Editing a nanobody against a YchJ family protein

The target is a YchJ family protein from Neptunomonas, possibly a single domain of it: MLTTPSSDQHCPCGSGLLFDKCCKSYIEGAQLAPTAQALMRSRYTAFALGAVDYLIDTTAPSKRHADDHSVISEQVKNTQWCGLTIRQCKQGQAKDSTGEVEFDAYFIANGEAGVLHERSRFYKENNQWLYIDGDVSFDKE

The starting nanobody, numbered sequentially along its chain: DVQLVESGGGLVQPGGSLRLSCAASESISSFRFMAWYRQGPGEQRELVAVIIRDGRTFYADSVKGRFTISRDNAKNMVYLLMSNLRPEDTAVYYCNRRRSAPWGQGTQVTVSS

This is the structural model for those sequences.
């Protein structure tokens, strides 16, 4: 069951905006994310809230696999995401067709706090930003 | 590796308060997070509180509303203020700054009437 914050709660992505003024419309499909950063923030929020279909639907088709729903569902169940910091964006603006977003995502898993660092790659097709892949590392200083 | 030393534990009555300290041998301003854990008798170590670099905090449900994690970058200190203590809070408390770091000696907190 998907747990969503109330409309008066701040967005999990850490933008400082309320959820209903930030990632909600993207996750619910009312609007497309206008930039790579907006997509990345909404995907982070989807992981935090368990919106698995959104994560699949915003992944580049060539990177999808038949077992994605079960794999992503397990990741969501086993990880509590507790913060996001954007470190850098390369391109990814509304006028661009590709972009990169580098971030730290803080989590709790197996009773331990940790940090995931990723440099994620995105592209835009048919006016929709999509996640391709990224260079991921855990618990770097 | 940075050394972390826990202190401030002791014997308190139910309902009492303590402030635990975690002293770092180097600057903590670059640490991505700091966390407090605890381990009760015969129990597995459990996460109690986290503070991330930008100051946001997170708590285990069992301590939410009673414990406050904070840090003072100038003093290289992280604190755990514990209020309204209960016998169930009896444990050795540890601080840590990443999942793979070695554990210190901890500081004993005993809550008994």
């Amino acid at each position: 069951m998907l747990t969503t914050p109330s409309s008066d709660q701040h967005c999990p992505c850490g933008s400082g905006l309320l959820f209903d003024k930030c990632c909600k419309s993207y996750i619910e499909g009312a609007q497309l994310a206008p930039t790579a950063q907006a997509l990345m923030r909404s995907r982070y929020t989807a992981f935090a809230l368990g919106a698995v279909d959104y994560l699949i639907d915003t992944t580049a088709p060539s990177k999808r696999h038949a077992d994605d729903h079960s794999v992503i569902s397990e990741q969501v169940k086993n990880t509590q995401w507790c913060g996001l910091t954007i470190r850098q964006c390369k391109q990814g603006q509304a006028k661009d067709s590709t972009g990169e977003v580098e971030f730290d995502a803080y989590f709790i898993a197996n009773g331990e706090a940790g940090v995931l660092h990723e440099r994620s790659r995105f592209y835009k097709e048919n006016n929709q930003w999509l996640y391709i892949d990224g260079d991921v590392s855990f618990d770097k200083e | 590796d940075v050394q972390l030393v826990e202190s401030g534990g002791g014997l308190v009555q139910p309902g009492g308060s303590l402030r635990l300290s975690c002293a770092a041998s180097e600057s903590i301003s670059s640490f991505r997070f700091m966390a407090w854990y605890r381990q009760g008798p015969g129990e597995q170590r459990e996460l109690v509180a986290v503070i991330i670099r930008d100051g946001r905090t997170f708590y285990a449900d069992s301590v939410k509303g009673r414990f406050t994690i904070s840090r003072d970058n100038a003093k290289n200190m992280v604190y755990l203020l514990m209020s309204n203590l209960r016998p169930e809070d009896t444990a050795v408390y540890y601080c840590n700054r990443r999942r793979s770091a070695p554990w210190g000696q901890g500081t004993q907190v005993t809550v008994s009437s």

Every structure here is a model, and every gain, loss or lack of change is estimated by computation rather than measured.

Round 1 makes the edits F33L in CDR1 and F58T in CDR2. The binder's Phe33 rests against the target's Ala113 and Gly114, and Phe58 against the target's Cys82. The design ranks better and becomes the incumbent. Both new residues keep the old contacts, while Leu33 adds the target's Tyr106 and Val115 and Thr58 adds its Ile108. Smaller side chains may settle more closely onto these strands, though either edit could be responsible.

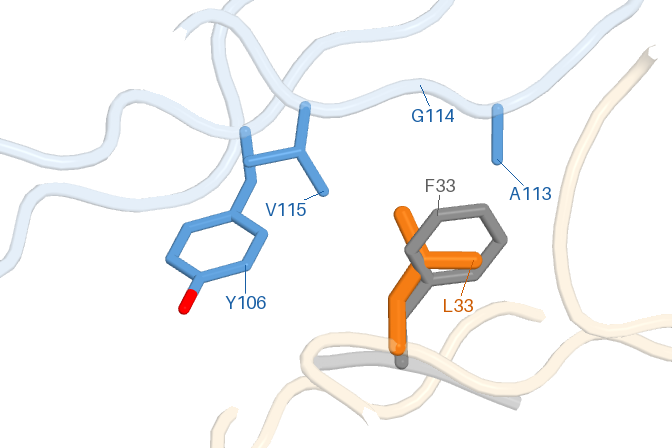
F33L, with the old side chain in gray, the new one in orange, and target Tyr106, Ala113, Gly114 and Val115 in blue. In every panel, a dashed line is a polar contact in that particular model; the text follows the consensus of the predictions, so the two can differ.

Round 2 brings R32K and R53F. Arg32 in CDR1 forms salt bridges with the target's Asp104 and Glu141, close to the like charge of its Arg87. Arg53 in CDR2 only grazes the target's Tyr106. Predicted affinity rises sharply, and both edits are carried forward. Lys32 keeps the Asp104 bridge and a hydrogen bond to the target's Lys140 backbone, but gives up the Glu141 bridge. Phe53 lies against the target's Thr85, Arg87 and Tyr106, and the binder's Arg56 gains a hydrogen bond to Thr85. Less positive charge near Arg87 and better aromatic packing probably both help.

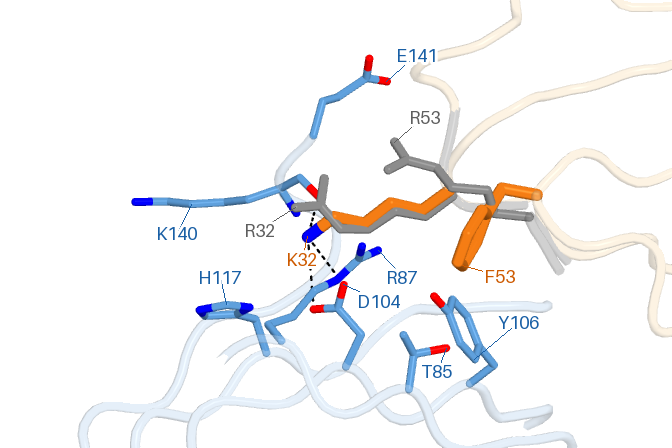
R32K and R53F beside target Thr85, Arg87, Asp104, Tyr106, Lys140 and Glu141.

Round 3 tries R98Y and R99I in CDR3. Arg98 brushes the target's Asp139 and Glu141, while Arg99 bridges to Asp139 and runs along the target's Phe107 and Glu112 to Gly114. The modelled interaction gets much weaker, so the incumbent stays. Tyr98 gains a hydrogen bond to the Glu141 backbone, but Ile99 touches only Glu112. A short, neutral side chain at 99 seems to lack both the reach and the charge for this acidic patch.

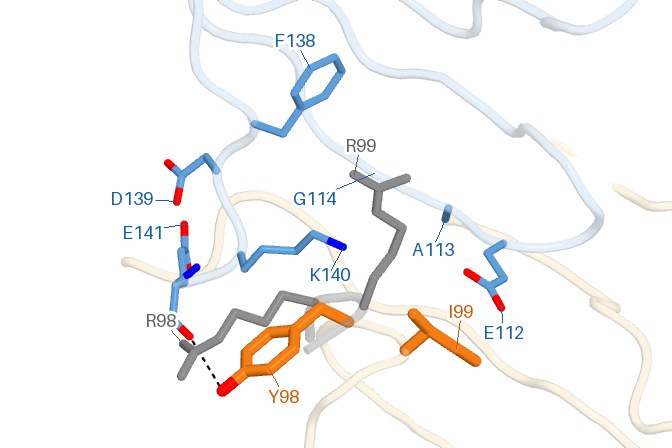
R99I and R98Y with target Glu112, Ala113, Asp139, Lys140 and Glu141.

Round 4 combines F31Q, R56S and T58I. Phe31 in CDR1 skims the target's Glu141, Arg56 hydrogen-bonds to its Thr85 and Leu84 backbone, and Thr58 touches its Cys82. This design ranks far worse and is dropped. Gln31 hydrogen-bonds to Glu141 and Ile58 keeps Cys82, but Ser56 makes no lasting contact. Losing the arginine's hold on that strand is the likeliest cost.

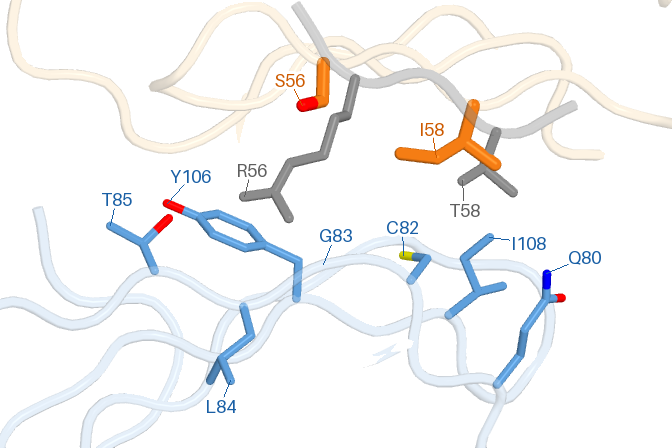
T58I and R56S near target Cys82, Leu84 and Thr85.

Round 5 introduces S30R in CDR1, with S100D and A101Q in CDR3. None of the old residues touches the target consistently. Predicted binding is improved, and this becomes the incumbent. Arg30 just reaches the target's Glu141, while Asp100 and Gln101 remain out of contact. A weak charge attraction is possible, but the contacts do not really explain the gain.

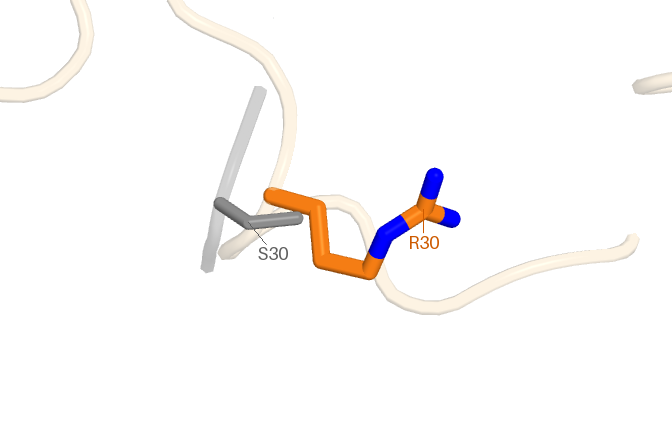
S30R, with no target residue close enough to draw.

Round 6 edits CDR2 with I52L and D54Q. Ile52 sits against the target's Cys82 and Tyr106, and Asp54 is in marginal contact with its Thr85. Predicted affinity falls steeply, and neither edit is kept. Gln54 hydrogen-bonds to Thr85, but Leu52 loses Cys82. The binder's Val50 also leaves the target's Ile108, and Arg56 loses its backbone hydrogen bond. Leucine branches farther from the backbone than isoleucine, which may unsettle the surrounding fit.

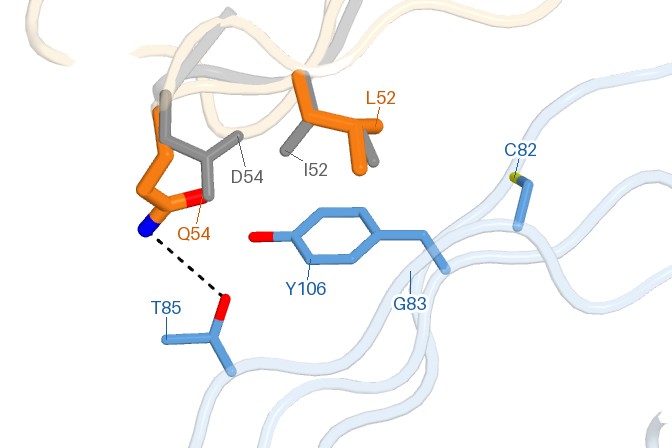
I52L and D54Q beside target Cys82, Thr85 and Tyr106.

Round 7 pairs F53T with R97W. Phe53 covers the target's Thr85 and Tyr106, and Arg97 in CDR3 forms a salt bridge with its Glu141. The result ranks worse, leaving the incumbent in place. Thr53 hydrogen-bonds to Tyr106, and Trp97 hardly reaches Glu141. One new hydrogen bond apparently cannot repay the lost ring packing and charge pair.

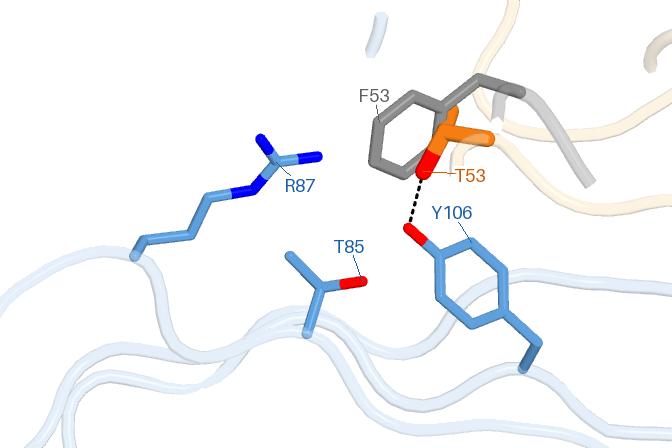
F53T with target Thr85, Arg87 and Tyr106.

Round 8 tests R98K and R99I. Arg98 lies against the target's Asp139, and Arg99 bridges to it while contacting the target's Phe107, Glu112 and Ala113. Predicted binding is reduced, and the pair is discarded. Lys98 shifts to the target's Lys140, and Ile99 only brushes Glu112. The drop is smaller than in round 3, but a positive charge at 98 does not seem to replace Arg99.

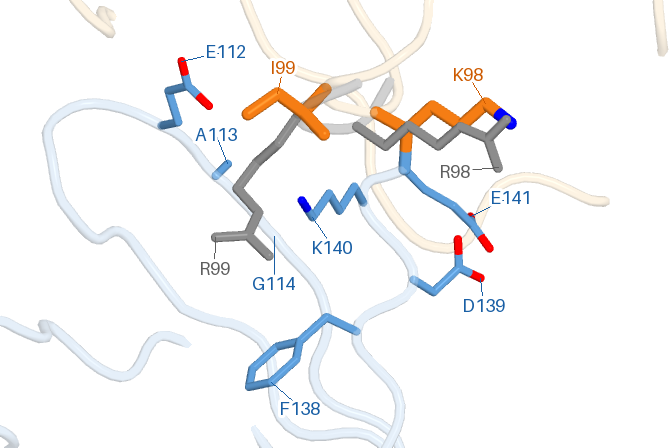
R99I and R98K near target Glu112, Asp139 and Lys140.

Round 9 makes T58L and R99H, replacing the threonine on the target's Cys82 and the arginine paired with its Asp139. The modelled interaction weakens greatly, and the incumbent holds. Leu58 keeps Cys82 and adds the target's Thr3 and Thr4, while His99 makes only a backbone hydrogen bond to Asp139. Histidine is shorter and mostly uncharged, so the missing salt bridge is again a likely cause.

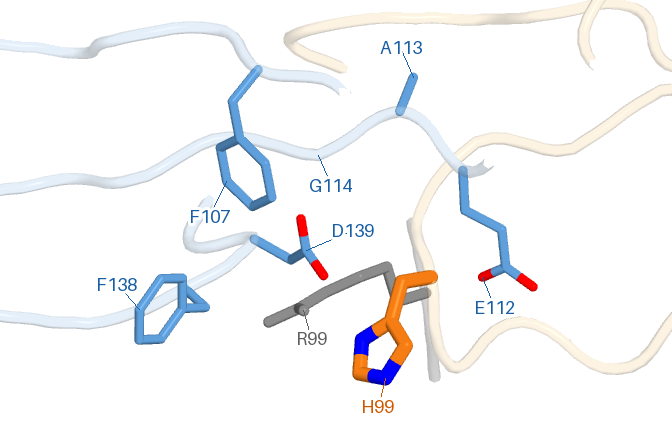
R99H beside target Phe107, Glu112, Ala113 and Asp139.

Round 10 joins K32N, T58W and R98V. Lys32 bridges to the target's Asp104, Thr58 touches its Cys82, and Arg98 its Asp139. The variant ranks far worse and is set aside. It docks differently, with Asn32 hydrogen-bonding to the target's Thr85 and Tyr106, Trp58 meeting its Met1, Ile108 and Gly111, and Val98 its Ala113, Gly114 and Glu141. Lost charges or the bulky tryptophan could have displaced the binder.

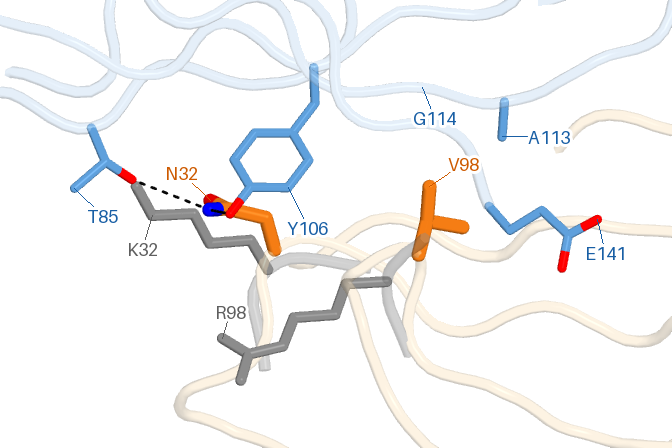
K32N and R98V, with the old binder laid onto the new pose, near target Thr85, Tyr106, Ala113, Gly114 and Glu141.

Round 11 applies L33M, I52L and R97Y. Leu33 lies along the target's Ala113 to Val115, Ile52 spans its Cys82 and Tyr106, and Arg97 pairs with its Glu141. A large fall in predicted affinity leaves the incumbent unchanged. Met33 adds Tyr106, but Leu52 again loses Cys82 and the binder's Val50 comes off the target. Tyr97 only grazes Glu141, which now pairs with the binder's Arg98. That substitute bridge seems insufficient to offset the looser CDR2 packing.

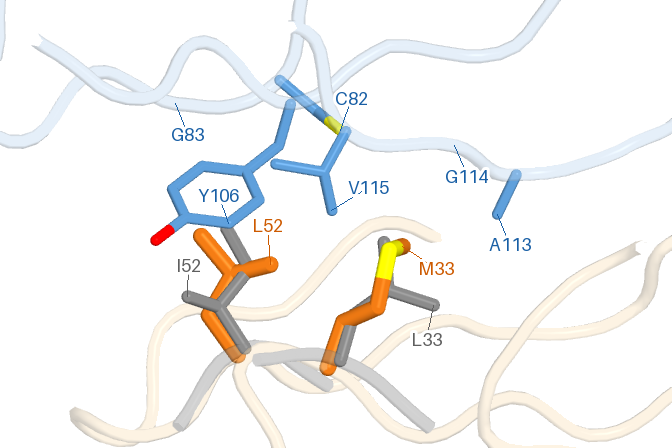
L33M and I52L with target Cys82, Tyr106, Ala113, Gly114 and Val115.

Round 12 tries R30K and I52Y. Arg30 is at the fringe of the target's Glu141, and Ile52 contacts its Cys82 and Tyr106. Predicted binding is greatly reduced, so both edits are dropped. The new residues keep those contacts, yet the binder's Phe53 lifts off the target's Thr85 and Tyr106, and Val50 off its Ile108. The larger ring at 52 probably pushes its neighbours away.

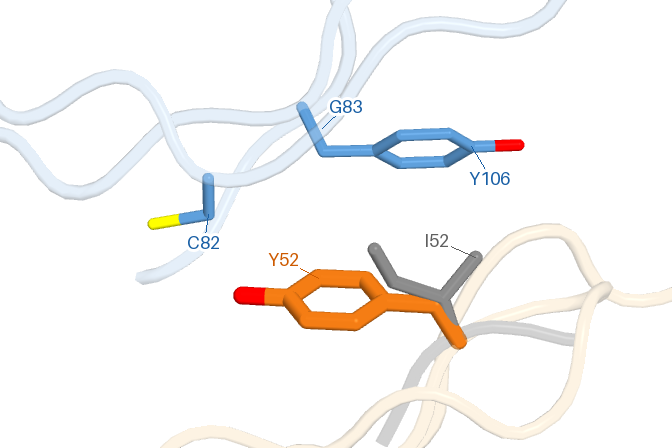
I52Y beside target Cys82, Gly83 and Tyr106.

Round 13 combines R30A, F31Y and R97I. All three old residues face the target's Glu141, Arg30 and Phe31 loosely and Arg97 through its salt bridge. The design ranks far worse and is not kept. None of the replacements holds a contact, which suggests that leaving this acidic end of the target without its positive partners is costly.

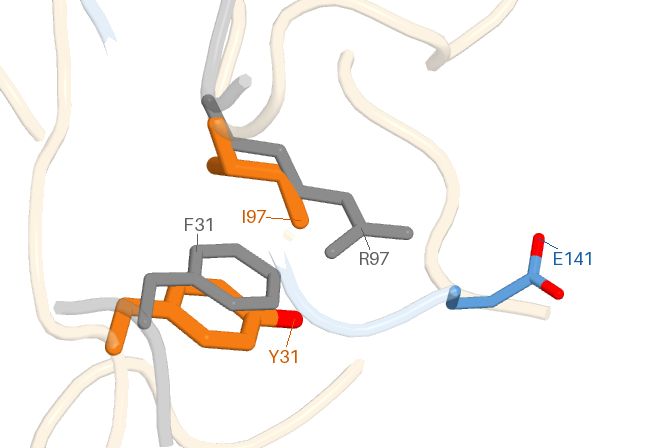
R97I and F31Y near target Glu141.

Round 14 makes K32L and R97N, at the residues that bridge to the target's Asp104 and Glu141. The modelled interaction becomes far weaker, and the incumbent remains. The variant has no reliable docked position, so its contacts cannot be read. Removing both charge pairs may leave too little to orient the binder.

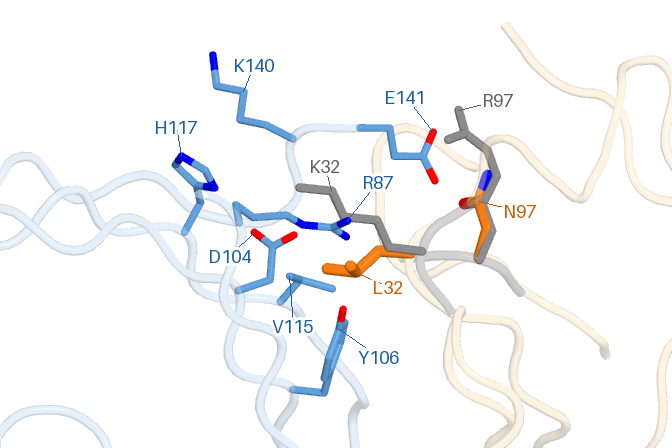
K32L and R97N, with the variant laid onto the earlier design's pose, near target Arg87, Asp104, Lys140 and Glu141.

Round 15 brings I52W and R97Q. Ile52 touches the target's Cys82 and Tyr106, and Arg97 its Glu141. Predicted affinity falls a long way, and the edits are discarded. Trp52 extends to the target's Ile108 and Ala113, but the binder's Leu33, Val50 and Arg56 lose contacts, and Gln97 finds no partner. The extra bulk appears to come at the expense of nearby residues, on top of the lost salt bridge.

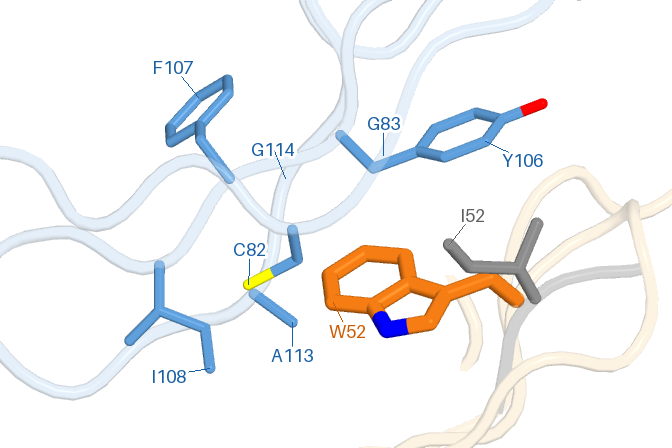
I52W with target Cys82, Tyr106, Ile108 and Ala113.

Round 16 tests R30V and R97M. Arg30 brushes the target's Glu141, and Arg97 bridges to it. This pair ranks far worse, and the incumbent stands. Neither new residue stays in contact, and the binder's Ile52 slips off the target's Cys82. Methionine has much of arginine's length without its charge, pointing to charge as what Glu141 needs.

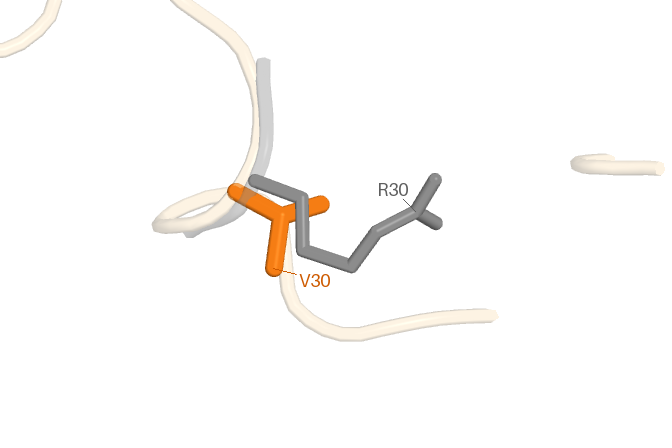
R30V, with no target residue near enough to be shown.

Round 17 makes F53R and T58H. Phe53 rests on the target's Thr85 and Tyr106, and Thr58 on its Cys82. Predicted binding is reduced, and neither edit is carried forward. His58 keeps Cys82 and adds the target's Ile108, but the restored Arg53 loses the ring's packing and sits near the target's Arg87. Repulsion there is a plausible cost, consistent with round 2.

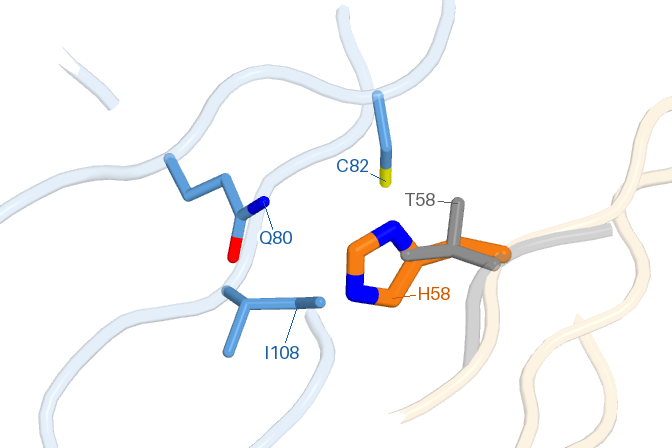
T58H beside target Gln80, Cys82 and Ile108.

The best design overall comes from round 5 and carries S30R, R32K, F33L, R53F, F58T, S100D and A101Q. It ranks far better than the start, and its interface is predicted with confidence.

Its sequence is: DVQLVESGGGLVQPGGSLRLSCAASESISRFKLMAWYRQGPGEQRELVAVIIFDGRTTYADSVKGRFTISRDNAKNMVYLLMSNLRPEDTAVYYCNRRRDQPWGQGTQVTVSS

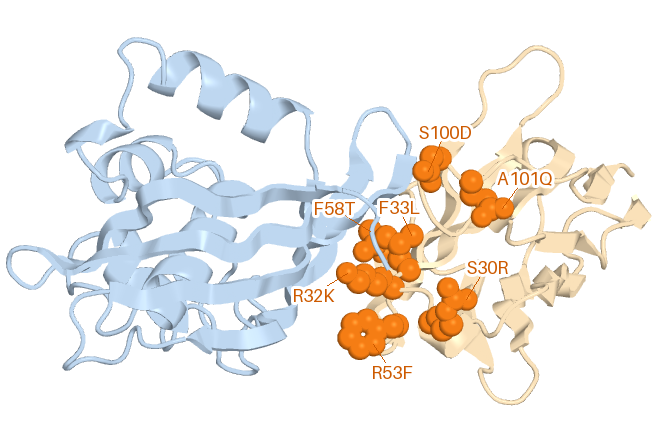
The whole final complex, with the target in pale blue, the binder in pale orange and the side chains that differ from the start as orange spheres.

The predictions favor positive side chains facing the target's acidic residues: Lys32 for Asp104, Arg97 for Glu141 and Arg99 for Asp139, with Arg98 alongside. On the target's strands they favor a close, mostly hydrophobic fit, with the binder's Leu33 on Ala113 to Val115, Ile52 across Cys82 and Tyr106, Phe53 on Thr85 and Tyr106, and a small Thr58 by Cys82. Arg56 supplies hydrogen bonds to the target's Leu84 and Thr85. The binder's Tyr37, Leu47 and Val50 complete the surface against the target's Ile108, Glu112 and Ala113, though none was varied.

The predictions disfavor neutral residues at binder positions 32, 97 and 99, leucine or large rings at 52, a short side chain at 56, arginine at 53, and larger residues at 58. Since every round changes several residues together, these preferences are inferences, best supported at 52, 97 and 99, where the same pattern recurs with different accompanying edits.